The target is an Apple domain-containing protein from Gammaproteobacteria, and the sequence used here may be just one domain of it. The site lies mostly on strands and their neighbouring loops, where lysines sit among small polar and hydrophobic side chains.

Target sequence: MFKLNSLIALFAFSIFAVEADTLNFEMKEDISLSGKIATVKTSSKYKSVAGCAALCESKNSCAAFVLNTKAGSCSILKTVTKESTKKGSTSGIKS

The binder is a nanobody, numbered sequentially along its chain, and it starts as: QVQLQESGGGLVQPGGSLRLSCAASGTILRYNEVGWYRQAPGKERELVASINSGGYPGYAESVEGRFTISRDNVKNTLYLQMNSLKPEDTAMYYCRDIDTDSWGQGTQVTVSS

Structure prediction before any mutation:
């Protein structure tokens, strides 16, 4: 009489919602970036990391973004020439 | 300690030009992020133009191509050249040193026929 013990390993494949707005960026907290600025947005939908990053992602010419909460601005950069410590700024360099 | 004094506001017709000045003491504008803000009646204060820490100018979309920010490092003075003025540019204009969070008292710009 055969006893067959089947071990069924259930792999739970969990799909985590990843914040797509920042996936293509090297993120830098309390860092500002210098470089040629393409545009500055000041409306509320761009005054978040997600909103500012999404704007940069939407533009092929965007190399980086800087969210400066003290200035109240999302800056879209064509070039990055320097990094500097700047409390209250969150930056992302497109990877 | 930081003092910022705006001047150059006034009444102008649509299509006209004004140059705003901001004389600074107690800070060195060359080293700081600096800018011009404006506040129209019933609206929040908004950034109009800035010079970032690397010396690059940036402009709000509503003024791009019409306004020019500049800085005279010898006079320690920030400027805003405003061309092709529209009635919607009517506001109190403020100079700010963003790094020190210092504000001027403002200068009124009124664009009306």
């Amino acid at each position: 009489m055969f006893k067959l013990n089947s071990l069924i390993a259930l792999f739970a494949f969990s799909i985590f919602a990843v914040e797509a707005d920042t996936l293509n960026f090297e993120m830098k907290e309390d860092i500002s970036l210098s470089g040629k600025i393409a545009t500055v947005k000041t409306s509320s939908k761009y005054k978040s990391v997600a909103g500012c990053a999404a704007l940069c992602e939407s533009k092929n010419s965007c190399a980086a973004f800087v969210l400066n909460t003290k200035a109240g601005s999302c800056s879209i950069l064509k070039t990055v020439t320097k990094e500097s410590t700047k409390k209250g700024s969150t930056s992302g360099i497109k990877s | 300690q930081v003092q910022l004094q705006e001047s150059g506001g006034g009444l102008v017709q649509p299509g006209g030009s004004l140059r705003l000045s901001c004389a600074a003491s107690g800070t060195i504008l060359r080293y700081n992020e600096v800018g011009w803000y404006r506040q129209a009646p019933g609206k929040e204060r908004e950034l109009v133009a800035s010079i970032n820490s690397g010396g690059y100018p940036g402009y709000a979309e509503s003024v791009e191509g019409r306004f020019t920010i500049s800085r005279d490092n010898v006079k320690n003075t920030l400027y805003l050249q405003m061309n092709s003025l529209k009635p919607e540019d009517t506001a109190m204009y403020y100079c700010r040193d963003i790094d020190t969070d210092s504000w001027g008292q403002g200068t009124q710009v009124t664009v009306s026929s």

All structures and binding outcomes here are computed predictions, not measurements. Each step makes its replacements in the best design so far.

The first step is R96→T/D99→F, both in CDR3. R96 hydrogen-bonds to the backbone of target K70, and D99 forms a salt bridge with target K86. For this variant, the interface is predicted to bind worse. No reliable pose emerges, but threonine probably lacks arginine's reach, and phenylalanine cannot pair with a lysine's charge.

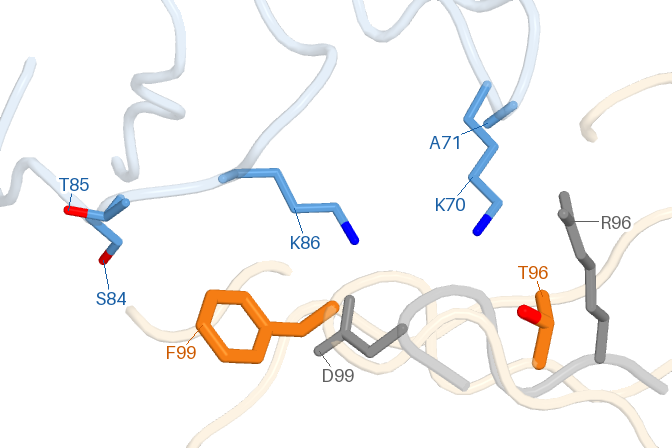
R96→T/D99→F near target K70, A71 and K86, with old side chains gray, new ones orange and target residues blue. Here and below, any dashes link polar atoms that lie close in one sampled model; the discussion ignores those that don't recur across predictions.

Next comes S53→D/I98→Y. S53 in CDR2 hydrogen-bonds to target K86, while I98 rests against target K70 and A71. The variant performs far worse than the starting design in the prediction, and its placement is uncertain. Aspartate beside a lysine looks reasonable, so the bulky tyrosine may be the trouble, though the pair can't be separated.

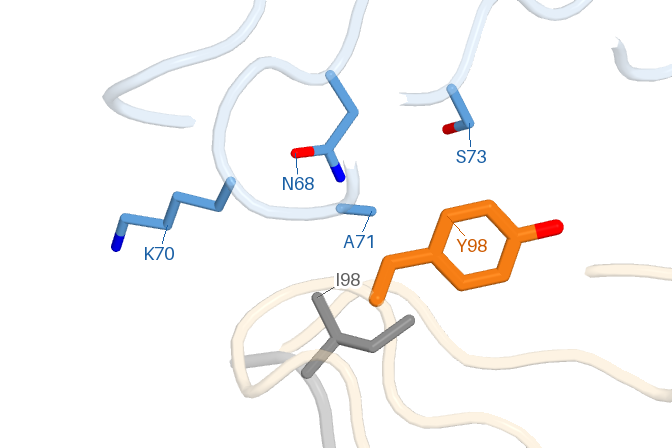
I98→Y with target N68, K70, A71 and S73.

S53→G/I98→L alters the same contacts with target K86, K70 and A71. With these in place, the binder is predicted to underperform the start, with no settled pose. Glycine gives up the hydroxyl, and leucine branches differently from isoleucine, so either could loosen the fit.

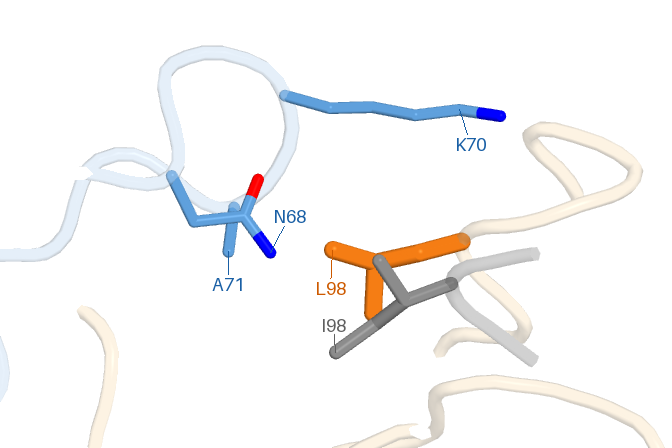
I98→L with target N68, K70 and A71.

In Y56→W/D99→S, the CDR2 tyrosine lies against target G35, K36 and I37, and the aspartate pairs with target K86. Modelled against the target, this variant performs far worse, and its position is unresolved. Tryptophan keeps an aromatic face whereas serine drops the charge, which makes the lost salt bridge a plausible cause.

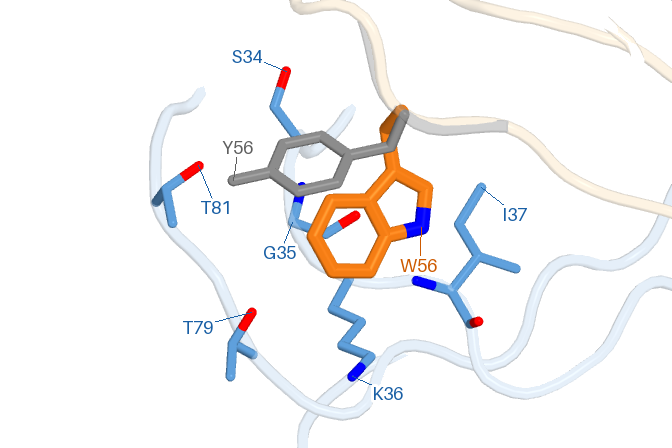
Y56→W, laid onto the earlier pose, with target S34 through I37.

R96→N/I98→V changes both CDR3 residues that meet target K70. If it goes ahead, the starting design is expected to remain much the better binder. There is no dependable pose, but both side chains get shorter and may fall short of that loop.

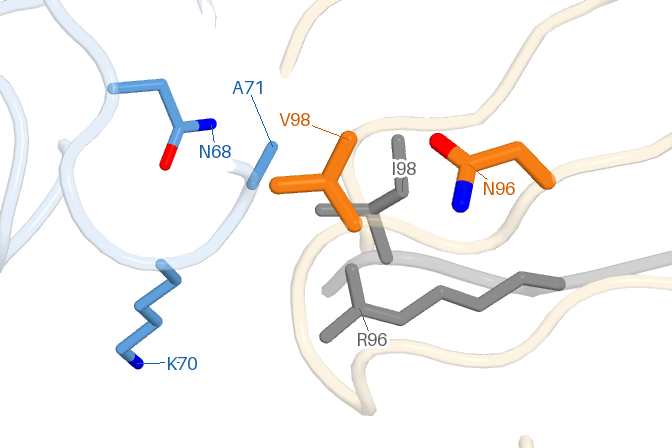
R96→N/I98→V with target N68, K70 and A71.

The following step is E33→Q/Y56→H. E33 in CDR1 hydrogen-bonds to target N68 and forms a salt bridge with target K86, while Y56 covers target G35 through I37. The prediction places this variant far below the start, without a clear binding mode. Glutamine can still hydrogen-bond but has no charge, and histidine offers less packing surface. Either might matter.

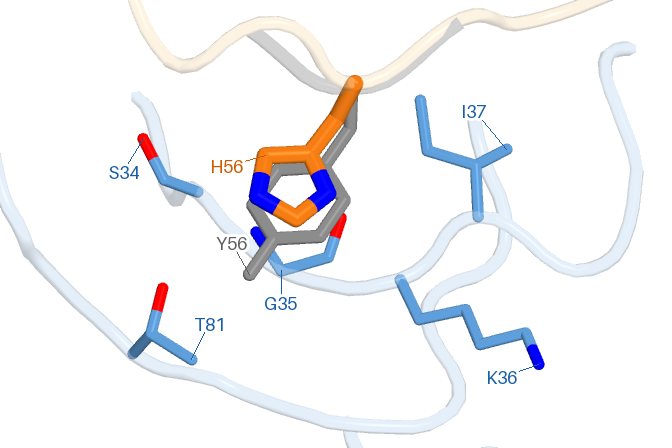
Y56→H, laid onto the earlier pose, with target S34 through I37.

With P57→V/R96→Y, the proline only grazes target I37, and the arginine bonds to the backbone of target K70. The interface is predicted to bind far worse, and the pose is unreliable. Tyrosine probably can't copy arginine's hydrogen-bond geometry, and losing proline may also relax CDR2.

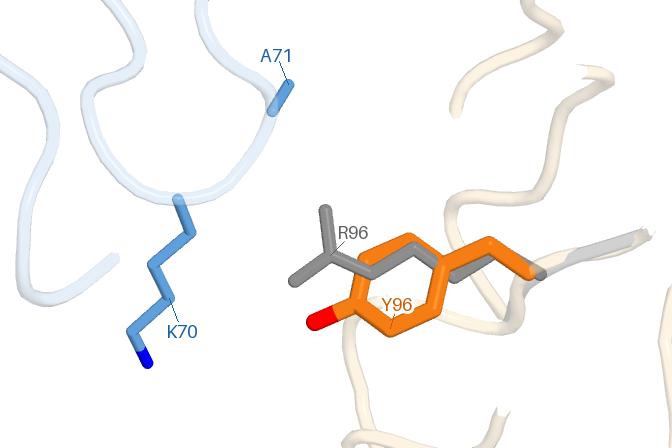
R96→Y, laid onto the earlier pose, with target K70 and A71.

N52→P/Y56→F stays within CDR2. N52 brushes target L33, S34, G35 and I37, next to the patch under Y56. The variant's computed performance is worse than the start's, with no trustworthy placement. Phenylalanine removes only a hydroxyl, while proline restricts the backbone and could distort the loop.

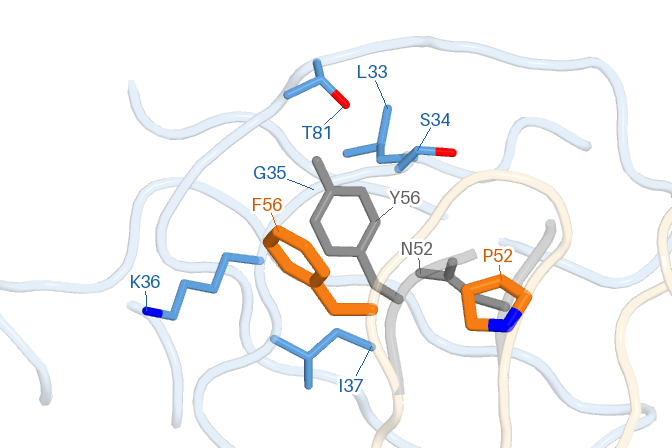
N52→P/Y56→F, laid onto the earlier pose, with target L33 through I37.

N52→S/R96→L replaces that lightly touching asparagine along with the arginine that reaches target K70. With both in place, the modelled binder falls far short of the start and finds no firm pose. Leucine's side chain cannot donate a hydrogen bond, which may explain the drop.

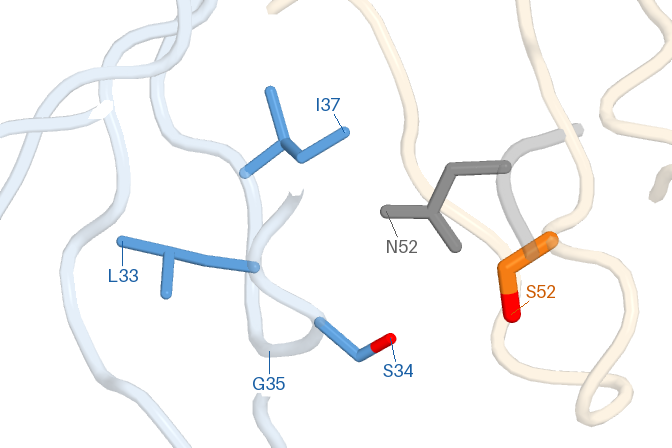
N52→S with target L33, S34, G35 and I37.

Y56→Q/R96→G changes the ring over target G35 through I37 and the hydrogen-bond donor to target K70. This variant is predicted to perform far worse. Its contacts can't be read with confidence, but it plausibly gives up support at two separate parts of the site.

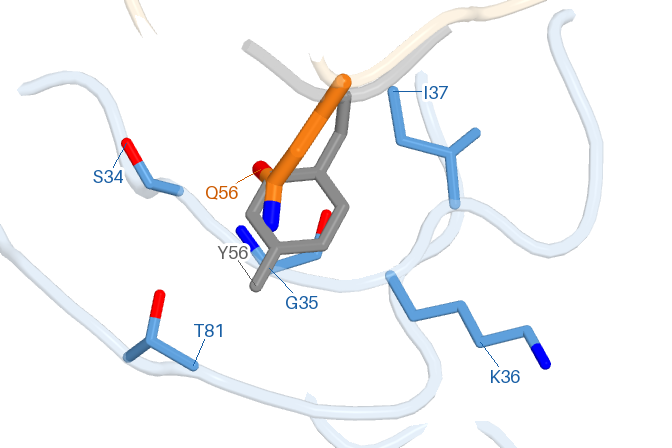
Y56→Q, laid onto the earlier pose, with target S34 through I37.

Then there is I28→T/P57→T. I28 in CDR1 has no consistent contact with the target, and P57 just skims target I37. If these go ahead, the start is expected to stay the better binder. The pose is uncertain and the contacts don't explain the result, though loop shape could be involved.

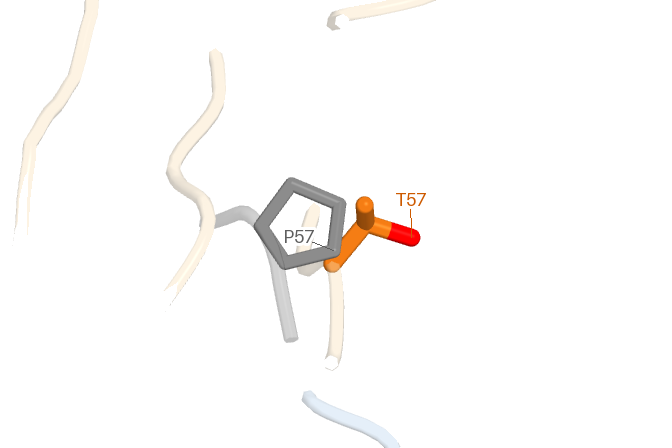
P57→T, with no target residue close enough to draw.

Y56→P/I98→M alters the packing at target G35 through I37 and at target K70 and A71. The prediction puts it far below the start, with no convincing pose. Adjacent prolines may reshape CDR2, and flexible methionine may fit less snugly than isoleucine.

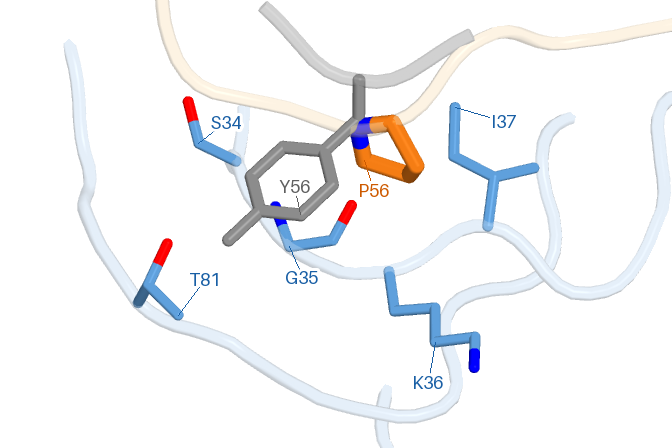
Y56→P, laid onto the earlier pose, with target S34 through I37.

Y56→W/Y59→I takes the tyrosine on target G35 through I37 together with one that only brushes target V40. For this variant, the interface is predicted to bind better, so it becomes the best design so far and both replacements carry forward. W56 lies against target S34, G35 and K36, while I59 still makes only slight contact with target V40.

A broad indole plausibly suits a stretch where glycine leaves the backbone exposed, but neither replacement is tested alone. W56 also appears in the much poorer Y56→W/D99→S, so the accompanying change matters, and the loss of D99 looks more suspect there.

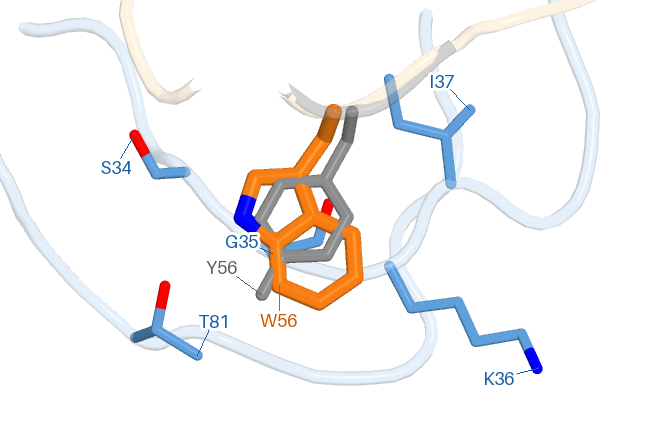
Y56→W with target S34 through I37 and T81.

On this new background comes E33→W/R96→D. E33 engages target N68 and K86, and R96 the backbone of target K70. Its predicted performance is far worse than that of the best design so far, with no reliable pose. Tryptophan cannot make the salt bridge, and aspartate cannot donate to a backbone carbonyl, so both contacts are probably lost.

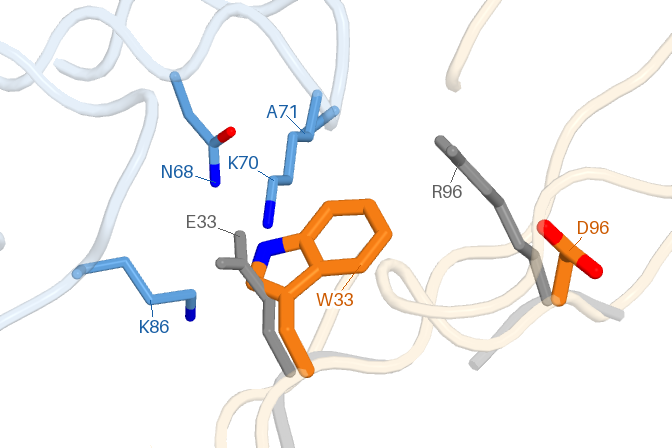
E33→W/R96→D, laid onto the earlier pose, with target N68, K70, A71 and K86.

E33→R/I98→V changes the same glutamate and the isoleucine on target K70 and A71. With these in place, the binder is predicted to trail the best design so far by a wide margin. Placement is again uncertain. Arginine would turn attraction to target K86 into repulsion, and valine may pack less fully.

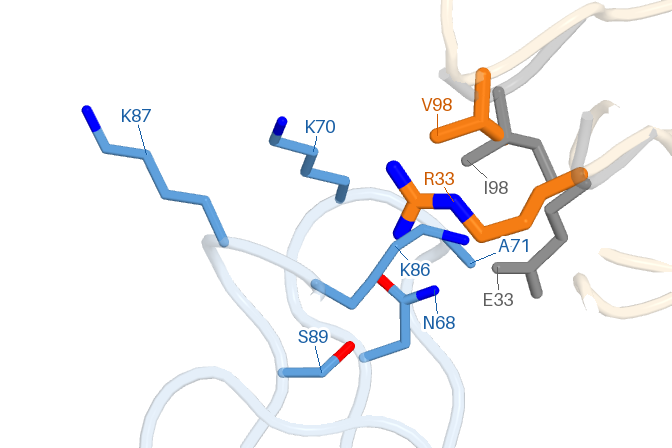
E33→R/I98→V, laid onto the earlier pose, with target N68, K70, A71 and K86.

In W56→F/P57→K, the tryptophan covers target S34 through K36 and the proline lightly meets target I37. The variant performs far worse in the model and has no settled pose. Possible reasons are the smaller ring, a looser loop, and a new positive charge facing a lysine-rich surface.

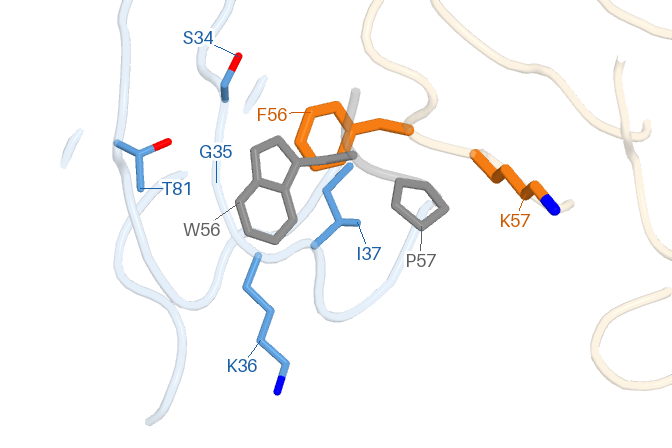
W56→F/P57→K with target S34 through I37.

N52→R/G58→I replaces two CDR2 residues with only glancing contacts, N52 at target L33 and I37, and G58 at target I37 and V40. If it goes ahead, the best design so far is predicted to be outperformed by a large margin, so both replacements are kept. The pose shifts, and I58 now packs against target V40. In the binder's framework, the L47 backbone gains a hydrogen bond to target T42, and E61 gains one to target T39. Meanwhile W56 loses its packing on target S34 through K36.

Isoleucine against valine is a natural hydrophobic match and may help seat the framework on that strand. R52 ends up near the like charge of target K86, so its contacts don't explain the gain. The credit belongs to the pair, since neither is tried separately.

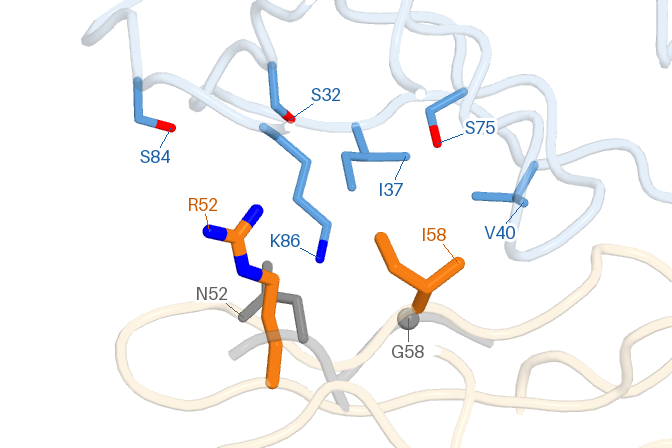
N52→R/G58→I, with the old binder laid onto the new pose, near target I37, V40 and K86.

The best design overall carries N52→R/Y56→W/G58→I/Y59→I. It has a confidently modelled interface and is predicted to bind far better than the start.

Final sequence: QVQLQESGGGLVQPGGSLRLSCAASGTILRYNEVGWYRQAPGKERELVASIRSGGWPIIAESVEGRFTISRDNVKNTLYLQMNSLKPEDTAMYYCRDIDTDSWGQGTQVTVSS

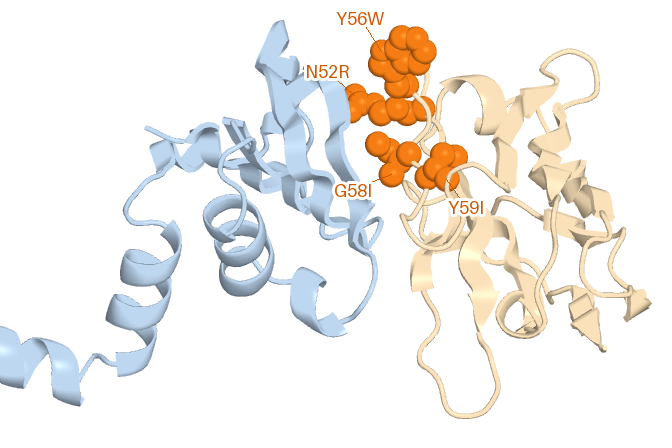
The whole final complex, with the target pale blue, the binder pale orange and the changed side chains as orange spheres.

For this target, the predictions favor acidic side chains at binder positions 33 and 99 to pair with target K86, with E33 also bonding to target N68. At the target's K70 and A71 loop, they favor the long donor R96, the branched hydrophobe I98, and Y37 bonding to the backbone of target A71.

Along target T39 through T42, they favor a hydrophobe such as I58 on target V40, plus close framework contact. Binder E61 hydrogen-bonds to target T39, pairs backbone to backbone with target V40, and forms a salt bridge with target K41. Binder E46, L47 and A60 gather around target T42. A large aromatic at binder position 56 suits the earlier pose, though its packing does not survive the shift.

The predictions argue against removing the acids that meet target K86, replacing binder R96 or I98, or disturbing binder P57. Every variant that does so is predicted to bind worse, but all are double replacements, so the case against any single change remains an inference.